Mutating a nanobody against Streptomyces clavuligerus thioredoxin

The target was thioredoxin from Streptomyces clavuligerus, a small protein that reduces disulfide bonds through a pair of active-site cysteines. The binding site was a largely hydrophobic patch formed by the active-site segment and neighbouring loops, with acidic residues along one edge.

Target sequence: MAGVLKNVTDDTFEADVLKSEKPVLVDFWAEWCGPCRQIAPSLEAITEHGGQIEIVKLNIDQNPATAAKYGVMSIPTLNVYQGGEVVKTIVGAKPKAALLRPGPVPR

Starting binder, a nanobody of 119 residues: QVQLQESGGGLVQAGGSLRLSCAASGSTFIIDRMGWYRQAPGKEREFVAAIDIGGSTKYRDSVKGRFTISRDNAKNTVYLQMNSLKPEDTAVYYCAAFDKLTGLFEIYWGQGTQVTVSS

The predicted pose of the binder on its target:
């Protein structure tokens, strides 16, 4: 289901992600990446049920500059941005429940 | 762990040809997907071509018909044959390797090789 999640680009990243007043979850992905496609329905479901976090996609083939800037060394990678900073990173295909968890309890 | 070594760049006149090579070392398995990206001065890095383990290819539209990507799986090496070169193809060309693991792909980059096409 293309087009449910907004695509962001190297050119729009500052305005759409870094300067957003809401937290933004950015899904770093590529079309050839099977695990990336596996998590897409979970991300779409989250946007249908909540308005507290914005979820966007960034295609690393088309936008390699931003992927490099944030040190994305694997896909899928989900970075949550708040106040212009990464506050949470999830690497790899994860179940929907892991995507919805509050932050981990510190040890 | 995976290290990429590029070669084959250089200076060529418009209409000429170059062949780039990139060998991956440090992996005991065949790399799932390998490709080429490029970055011209003052521009963003952009996709050029990629090939998967089974030989399926993808190309940037502006290079289709002029560039051919191929690989030697036994050597974990990718090649880019660049024909009918134009000044607009002038850039640093970066090799990329995408190694499949459980639930993700790891991304590795080469250091780049310069291609300069004179008019």
């Amino acid at each position: 289901m293309a087009g449910v999640l907004k695509n962001v680009t190297d050119d729009t990243f500052e305005a759409d992600v870094l300067k957003s007043e809401k937290p933004v979850l950015v899904d770093f992905w590529a079309e050839w990446c099977g695990p990336c496609r596996q998590i897409a329905p979970s991300l779409e479901a989250i946007t249908e049920h909540g308005g507290q976090i914005e979820i966007v996609k960034l295609n690393i083939d088309q936008n390699p500059a931003t992927a490099a800037k944030y040190g994305v060394m694997s896909i899928p990678t989900l970075n949550v941005y708040q106040g212009g900073e990464v506050v949470k990173t999830i690497v790899g295909a994860k179940p929907k429940a892991a995507l919805l968890r509050p932050g981990p309890v510190p040890r | 762990q995976v290290q990429l070594q590029e070669s084959g760049g250089g200076l060529v006149q418009a209409g000429g040809s170059l062949r780039l090579s990139c060998a991956a070392s440090g992996s005991t398995f065949i790399i799932d997907r390998m490709g080429w990206y490029r970055q011209a001065p003052g521009k963003e890095r952009e996709f050029v071509a990629a090939i998967d383990i089974g030989g399926s290819t993808k190309y940037r539209d502006s290079v289709k018909g002029r560039f051919t990507i191929s690989r030697d799986n036994a050597k974990n090496t990718v090649y880019l044959q660049m024909n009918s070169l134009k000044p607009e193809d002038t850039a640093v060309y970066y090799c990329a390797a995408f190694d499949k693991l459980t639930g993700l792909f790891e991304i590795y980059w080469g250091q780049g090789t310069q291609v300069t096409v004179s008019s």

Numbering is sequential along each chain and follows no antibody scheme. All structures and outcomes here came from computed predictions of the interface, and no affinity was measured.

In the starting model, the binder's third complementarity-determining region (CDR3) ran along the site, with Gly103, Phe105 and Ile107 forming backbone-to-backbone hydrogen bonds to target Ala93, Ile75 and Met73, respectively. Binder Arg33, Phe98 and Phe105 gathered around target Trp32. Binder Tyr37 and Arg45 rested against target Pro64, and binder Lys58 formed a salt bridge with target Glu31. Each trial mutated the best binder so far, called the template, and was compared with it.

In trial 1, Phe105 to Tyr and Glu106 to Ala, applied to the starting template, favored predicted binding. Like the phenylalanine, Tyr105 lay against target Trp32, Cys33 and Pro35 and held the backbone bond to Ile75. Binder residue 106 only grazed target Met73 and Ser74 in either form. The contacts therefore did not explain the gain, although removing a charge beside a hydrophobic patch may have helped. Both mutations were carried forward.

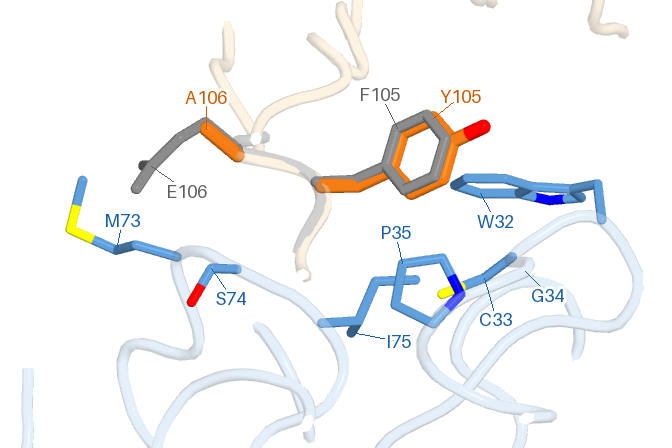
Binder Phe105 to Tyr and Glu106 to Ala, with old side chains in gray, new ones in orange, and target residues including Trp32, Pro35 and Met73 in blue. Throughout, dashed lines are the polar contacts of just the one model drawn; the discussion ignores those that don't recur across predictions.

Trial 2 placed Tyr105 to Leu and Ala106 to Asn on the binder, and predicted binding fell far below the template's. The variant could not be placed reliably on the target, so its contacts were unknown. Leucine may have been a poor substitute for a flat ring against target Trp32 and Pro35, but the asparagine could also have contributed.

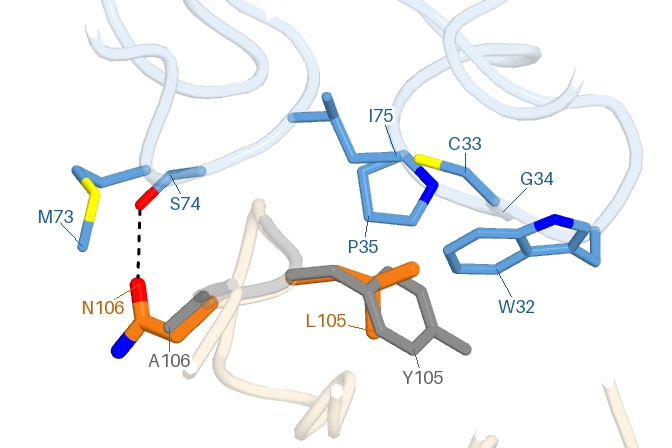
Binder Tyr105 to Leu and Ala106 to Asn, with target Trp32, Pro35, Met73 and Ser74.

In trial 3, the binder bearing Tyr105 to Phe and Ala106 to Leu was predicted to engage the target less tightly than the template did. Both positions kept their contacts, but binder Leu104 lost its packing against target Gly92. Either the missing hydroxyl or the extra bulk at 106 may have shifted the loop. The template was unchanged.

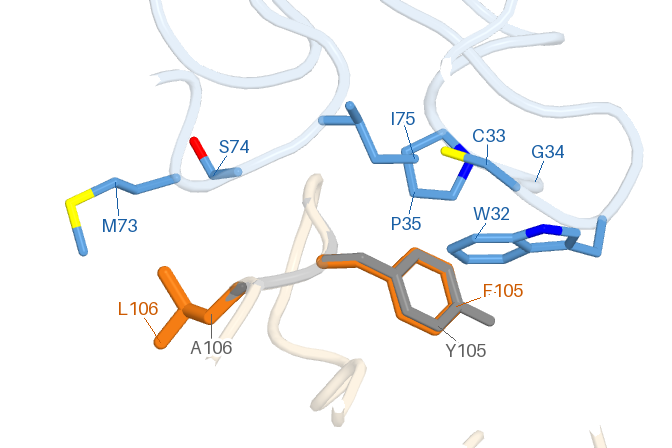
Binder Tyr105 to Phe and Ala106 to Leu, with target Trp32, Pro35, Met73 and Ser74.

Applied to the template in trial 4, Arg33 to Phe and Tyr105 to Phe strongly disfavored predicted binding. Both original residues had touched target Trp32, and the variant had no dependable binding geometry. Because Phe105 had sat against the target in earlier designs, the loss of Arg33 from CDR1 was the likelier cause.

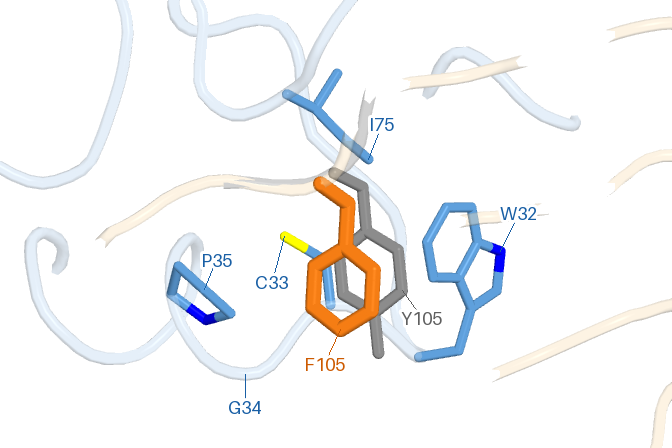
Binder Tyr105 to Phe, with target Trp32, Cys33, Pro35 and Ile75.

With Phe98 to Asn and Ala106 to Val on the binder in trial 5, computed binding dropped sharply. Phe98 had pressed against target Trp32, whereas Ala106 had made only glancing contact, and no trustworthy complex emerged for the variant. A small polar amide would probably cover the tryptophan poorly, though the valine's effect could not be separated out.

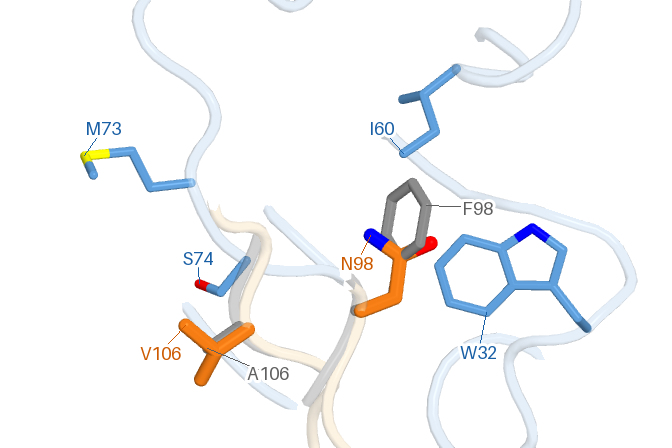
Binder Phe98 to Asn and Ala106 to Val, with target Trp32, Ile60, Met73 and Ser74.

The binder of trial 6, bearing Arg33 to Tyr and Tyr105 to Leu, was expected to engage the target far less tightly than the template did. Its position on the target was uncertain. Two of the side chains around target Trp32 had changed shape at once, which plausibly spoiled the fit around its indole ring.

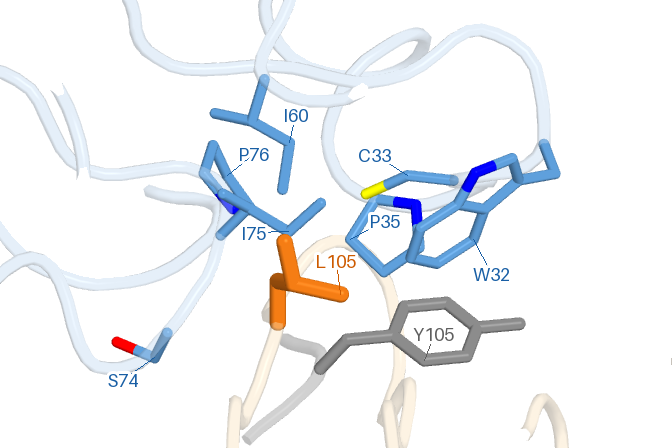
Binder Tyr105 to Leu, laid onto the earlier design's pose, with target Trp32, Cys33, Pro35 and Ile75.

In trial 7, Arg33 to Asn and Lys58 to Arg weighed heavily against predicted binding, and the new contacts could not be assigned. In the template, Lys58 of CDR2 no longer made its starting salt bridge and merely brushed target Gln62. Since that mutation also conserved charge, suspicion fell on Asn33, which lacked the reach and the flat cationic group that let arginine lie against a tryptophan.

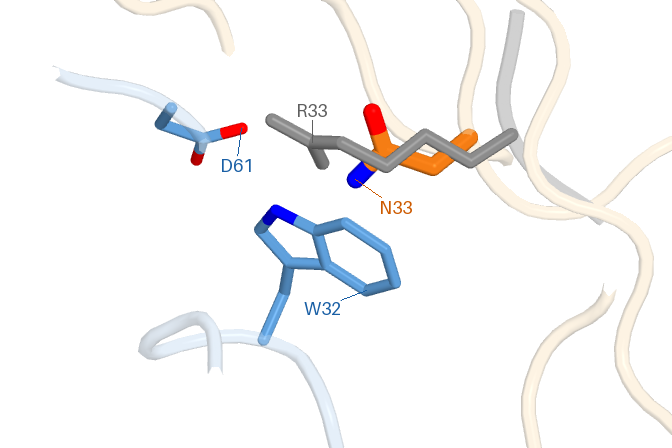
Binder Arg33 to Asn, with target Trp32 and Asp61.

Trial 8 introduced Arg33 to Val and Tyr105 to Ala, and modelled binding went far down relative to the template. No reliable arrangement of the two proteins was found. Both replacements were much shorter than the originals, so they presumably withdrew much of the surface that had covered target Trp32, Cys33 and Pro35.

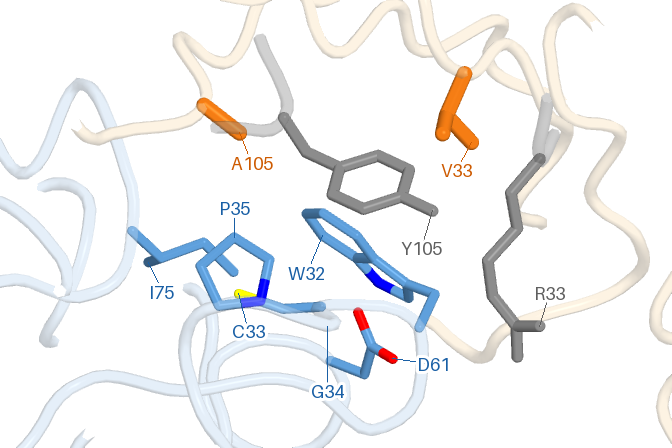
Binder Tyr105 to Ala and Arg33 to Val, with target Trp32, Cys33, Pro35 and Asp61.

In trial 9, the binder carrying Arg33 to Ile and Leu104 to Tyr was predicted to hold the target much more weakly than the template did. Arg33 had met target Trp32 and Leu104 had met target Gly92, but the new model was too uncertain to read. Aromatic, polar and aliphatic replacements for Arg33 had now all fared badly, suggesting a specific role for arginine, although each came with a second mutation.

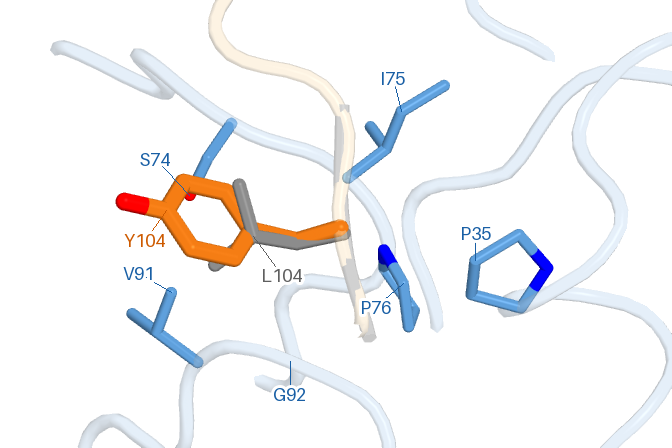
Binder Leu104 to Tyr, with target Ser74, Pro76, Val91 and Gly92.

Applied in trial 10, Gly103 to Arg and Tyr105 to Ser strongly disfavored computed binding and left the binder without a well-defined placement. The original residues had made backbone bonds to target Ala93 and Ile75. Serine could in principle keep such a bond, but probably could not replace the ring's packing. The bulky, charged arginine may have added to the cost.

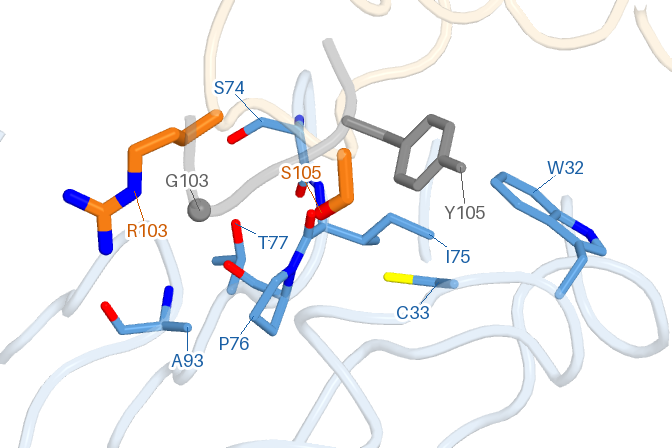
Binder Tyr105 to Ser and Gly103 to Arg, laid onto the earlier design's pose, with target Trp32, Ile75 and Ala93.

Trial 11 put Gly103 to Leu and Ile107 to Met on the binder, and predicted binding stayed about level with the template's. Both backbone bonds survived. Leu103 added packing against target Ala93, Met107 reached target Ile75 as well as Met73 and Ser74, and binder Leu104 gained contact with target Ser74. Glycine was thus not essential at 103, but the extra contacts brought no net benefit, and neither mutation was kept.

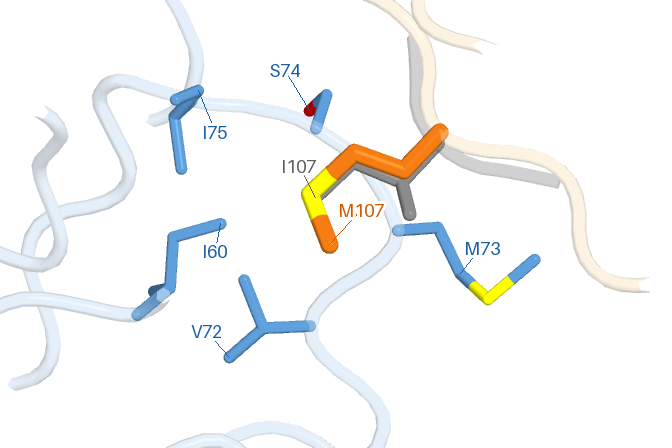
Binder Ile107 to Met, with target Met73, Ser74 and Ile75.

In trial 12, the binder bearing Thr28 to Asp and Ile30 to Thr was predicted to engage the target more tightly than the template did. Neither CDR1 position touched the target consistently before or after, so the contacts offered no explanation. An indirect effect on the loop carrying binder Arg33 was one possibility. This variant became the template.

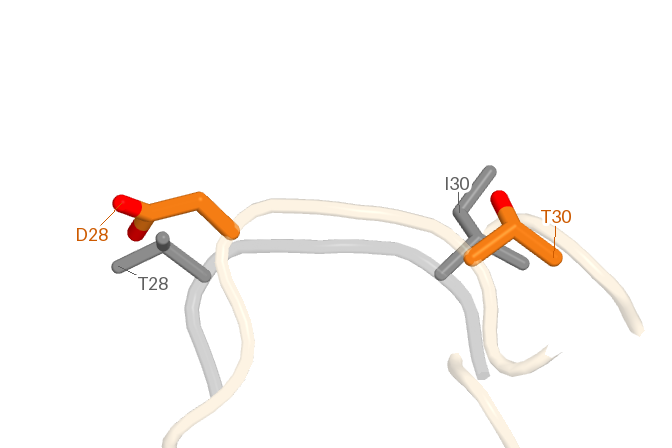
Binder Thr28 to Asp and Ile30 to Thr, with no target residue near enough to be drawn.

Applied to that template in trial 13, Asp99 to Arg and Lys100 to Leu favored predicted binding. Neither original residue had made a lasting contact, nor did Arg99, but Leu100 settled against target Pro35, and binder Leu104 gained packing against target Ser74. Leucine suits the nonpolar ring of proline and may have extended the hydrophobic interface, though an indirect contribution from Arg99 remained possible. Both mutations were carried forward.

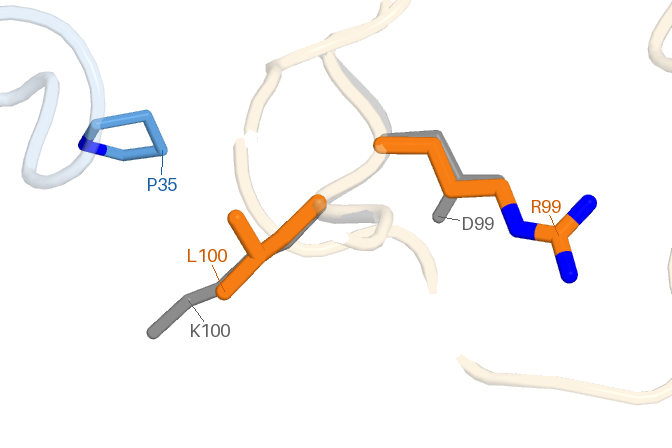
Binder Lys100 to Leu and Asp99 to Arg, with target Pro35.

With Leu104 to Met and Ile107 to His in trial 14, computed binding fell far below that of the new template. Met104 still touched target Ser74 but exchanged Gly92 for Val91. His107 kept the backbone bond and packing with target Met73 but lost Ser74. The more polar imidazole may have fitted this surface poorly, or methionine may have missed the fit of the branched leucine.

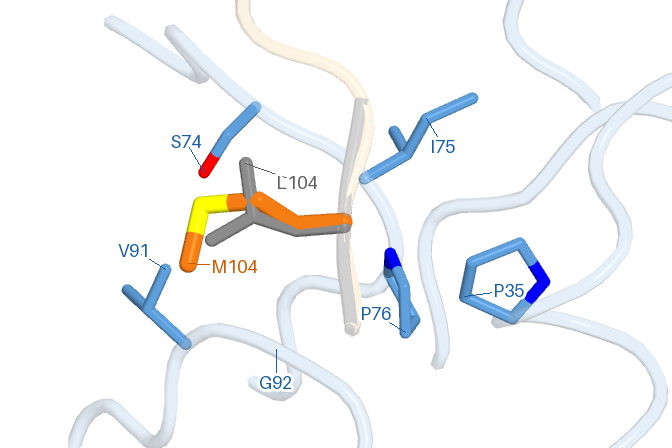
Binder Leu104 to Met, with target Ser74, Val91 and Gly92.

The binder of trial 15, bearing Leu104 to Tyr and Tyr105 to Phe, was expected to engage the target less tightly than the template did. Phe105 preserved the contacts at its position, while Tyr104 kept target Ser74 and lost Gly92. As in trials 3 and 14, weaker predicted binding accompanied the loss of that contact. Glycine leaves the target backbone exposed, and leucine may have fitted against it better than a rigid ring.

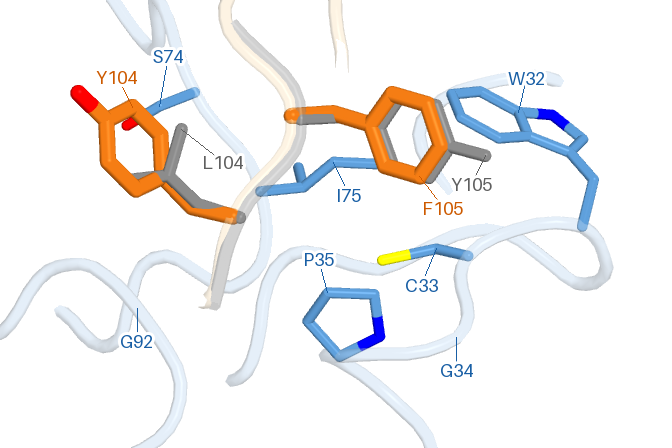
Binder Tyr105 to Phe and Leu104 to Tyr, with target Trp32, Pro35, Ser74 and Gly92.

In trial 16, Tyr105 to Arg and Ile107 to Pro greatly disfavored modelled binding, and no credible placement was obtained. Proline has no amide hydrogen and restricts the backbone, so it may have disrupted the pairing with target Met73. Arginine also put a charge where an aromatic ring had met target Trp32, Cys33 and Pro35. Either change might have been enough.

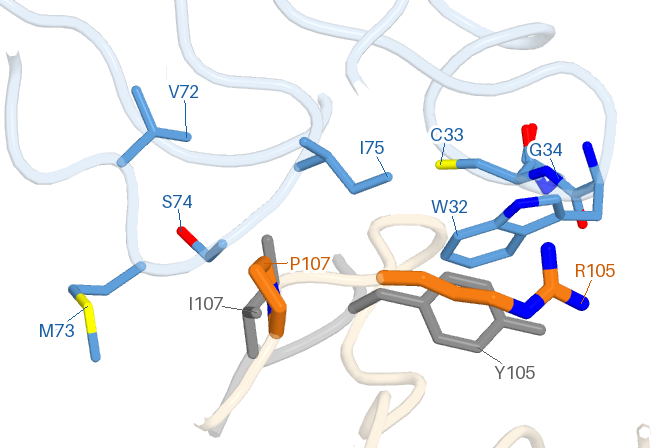
Binder Tyr105 to Arg and Ile107 to Pro, laid onto the earlier design's pose, with target Trp32, Met73 and Ile75.

Trial 17 placed Leu104 to Asp and Tyr105 to Phe on the binder, and predicted binding dropped steeply from the template's. Asp104 traded leucine's packing against target Ser74 and Gly92 for a hydrogen bond to Ser74. Phe105 kept the old contacts and added a backbone hydrogen bond to the same serine. The new bonds apparently did not repay the lost packing and the likely cost of stripping water from a carboxylate.

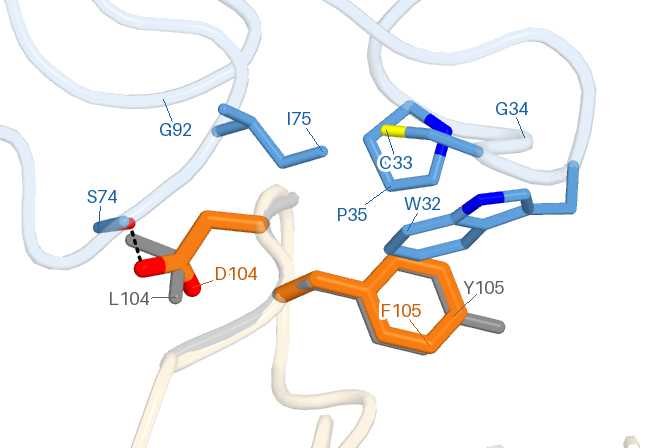
Binder Tyr105 to Phe and Leu104 to Asp, with target Trp32, Ser74, Ile75 and Gly92.

The best design overall was the product of trial 13, which combined Thr28 to Asp, Ile30 to Thr, Asp99 to Arg, Lys100 to Leu, Phe105 to Tyr and Glu106 to Ala. Its predicted binding was far better than the starting design's, and its interface was modelled with moderate confidence.

Final binder sequence: QVQLQESGGGLVQAGGSLRLSCAASGSDFTIDRMGWYRQAPGKEREFVAAIDIGGSTKYRDSVKGRFTISRDNAKNTVYLQMNSLKPEDTAVYYCAAFRLLTGLYAIYWGQGTQVTVSS

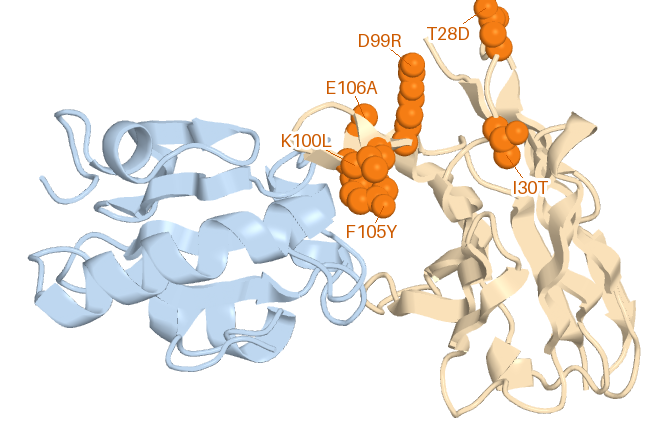
The whole final complex, with the target in pale blue, the binder in pale orange, and side chains that differ from the start as orange spheres.

Taken together, the predictions favored a binder that surrounded target Trp32 with Arg33, Phe98 and an aromatic ring at 105, tyrosine in the best designs. They favored a CDR3 whose backbone paired with target Ala93, Ile75 and Met73 through positions 103, 105 and 107. Nonpolar side chains completed this surface, with Leu100 against target Pro35, Leu104 against target Ser74 and Gly92, and isoleucine or perhaps methionine at 107. Alanine at 106, polar residues at 28 and 30, and arginine at 99 accompanied gains without a clear contact role. In the framework, Tyr37 bonded to target Asp61 and joined Arg45 against target Pro64, while Glu44 touched target Ala65 near the like charge of Asp10, but these positions went untested.

The predictions argued against replacing binder Arg33 or Phe98, removing the ring at 105, exchanging Leu104 for methionine, tyrosine or aspartate, and putting histidine or proline at 107. Because the mutations came in pairs, each preference remained an inference. The pattern they favored was to preserve the cluster around target Trp32 and the backbone pairing, then extend nonpolar packing at the edge of the site.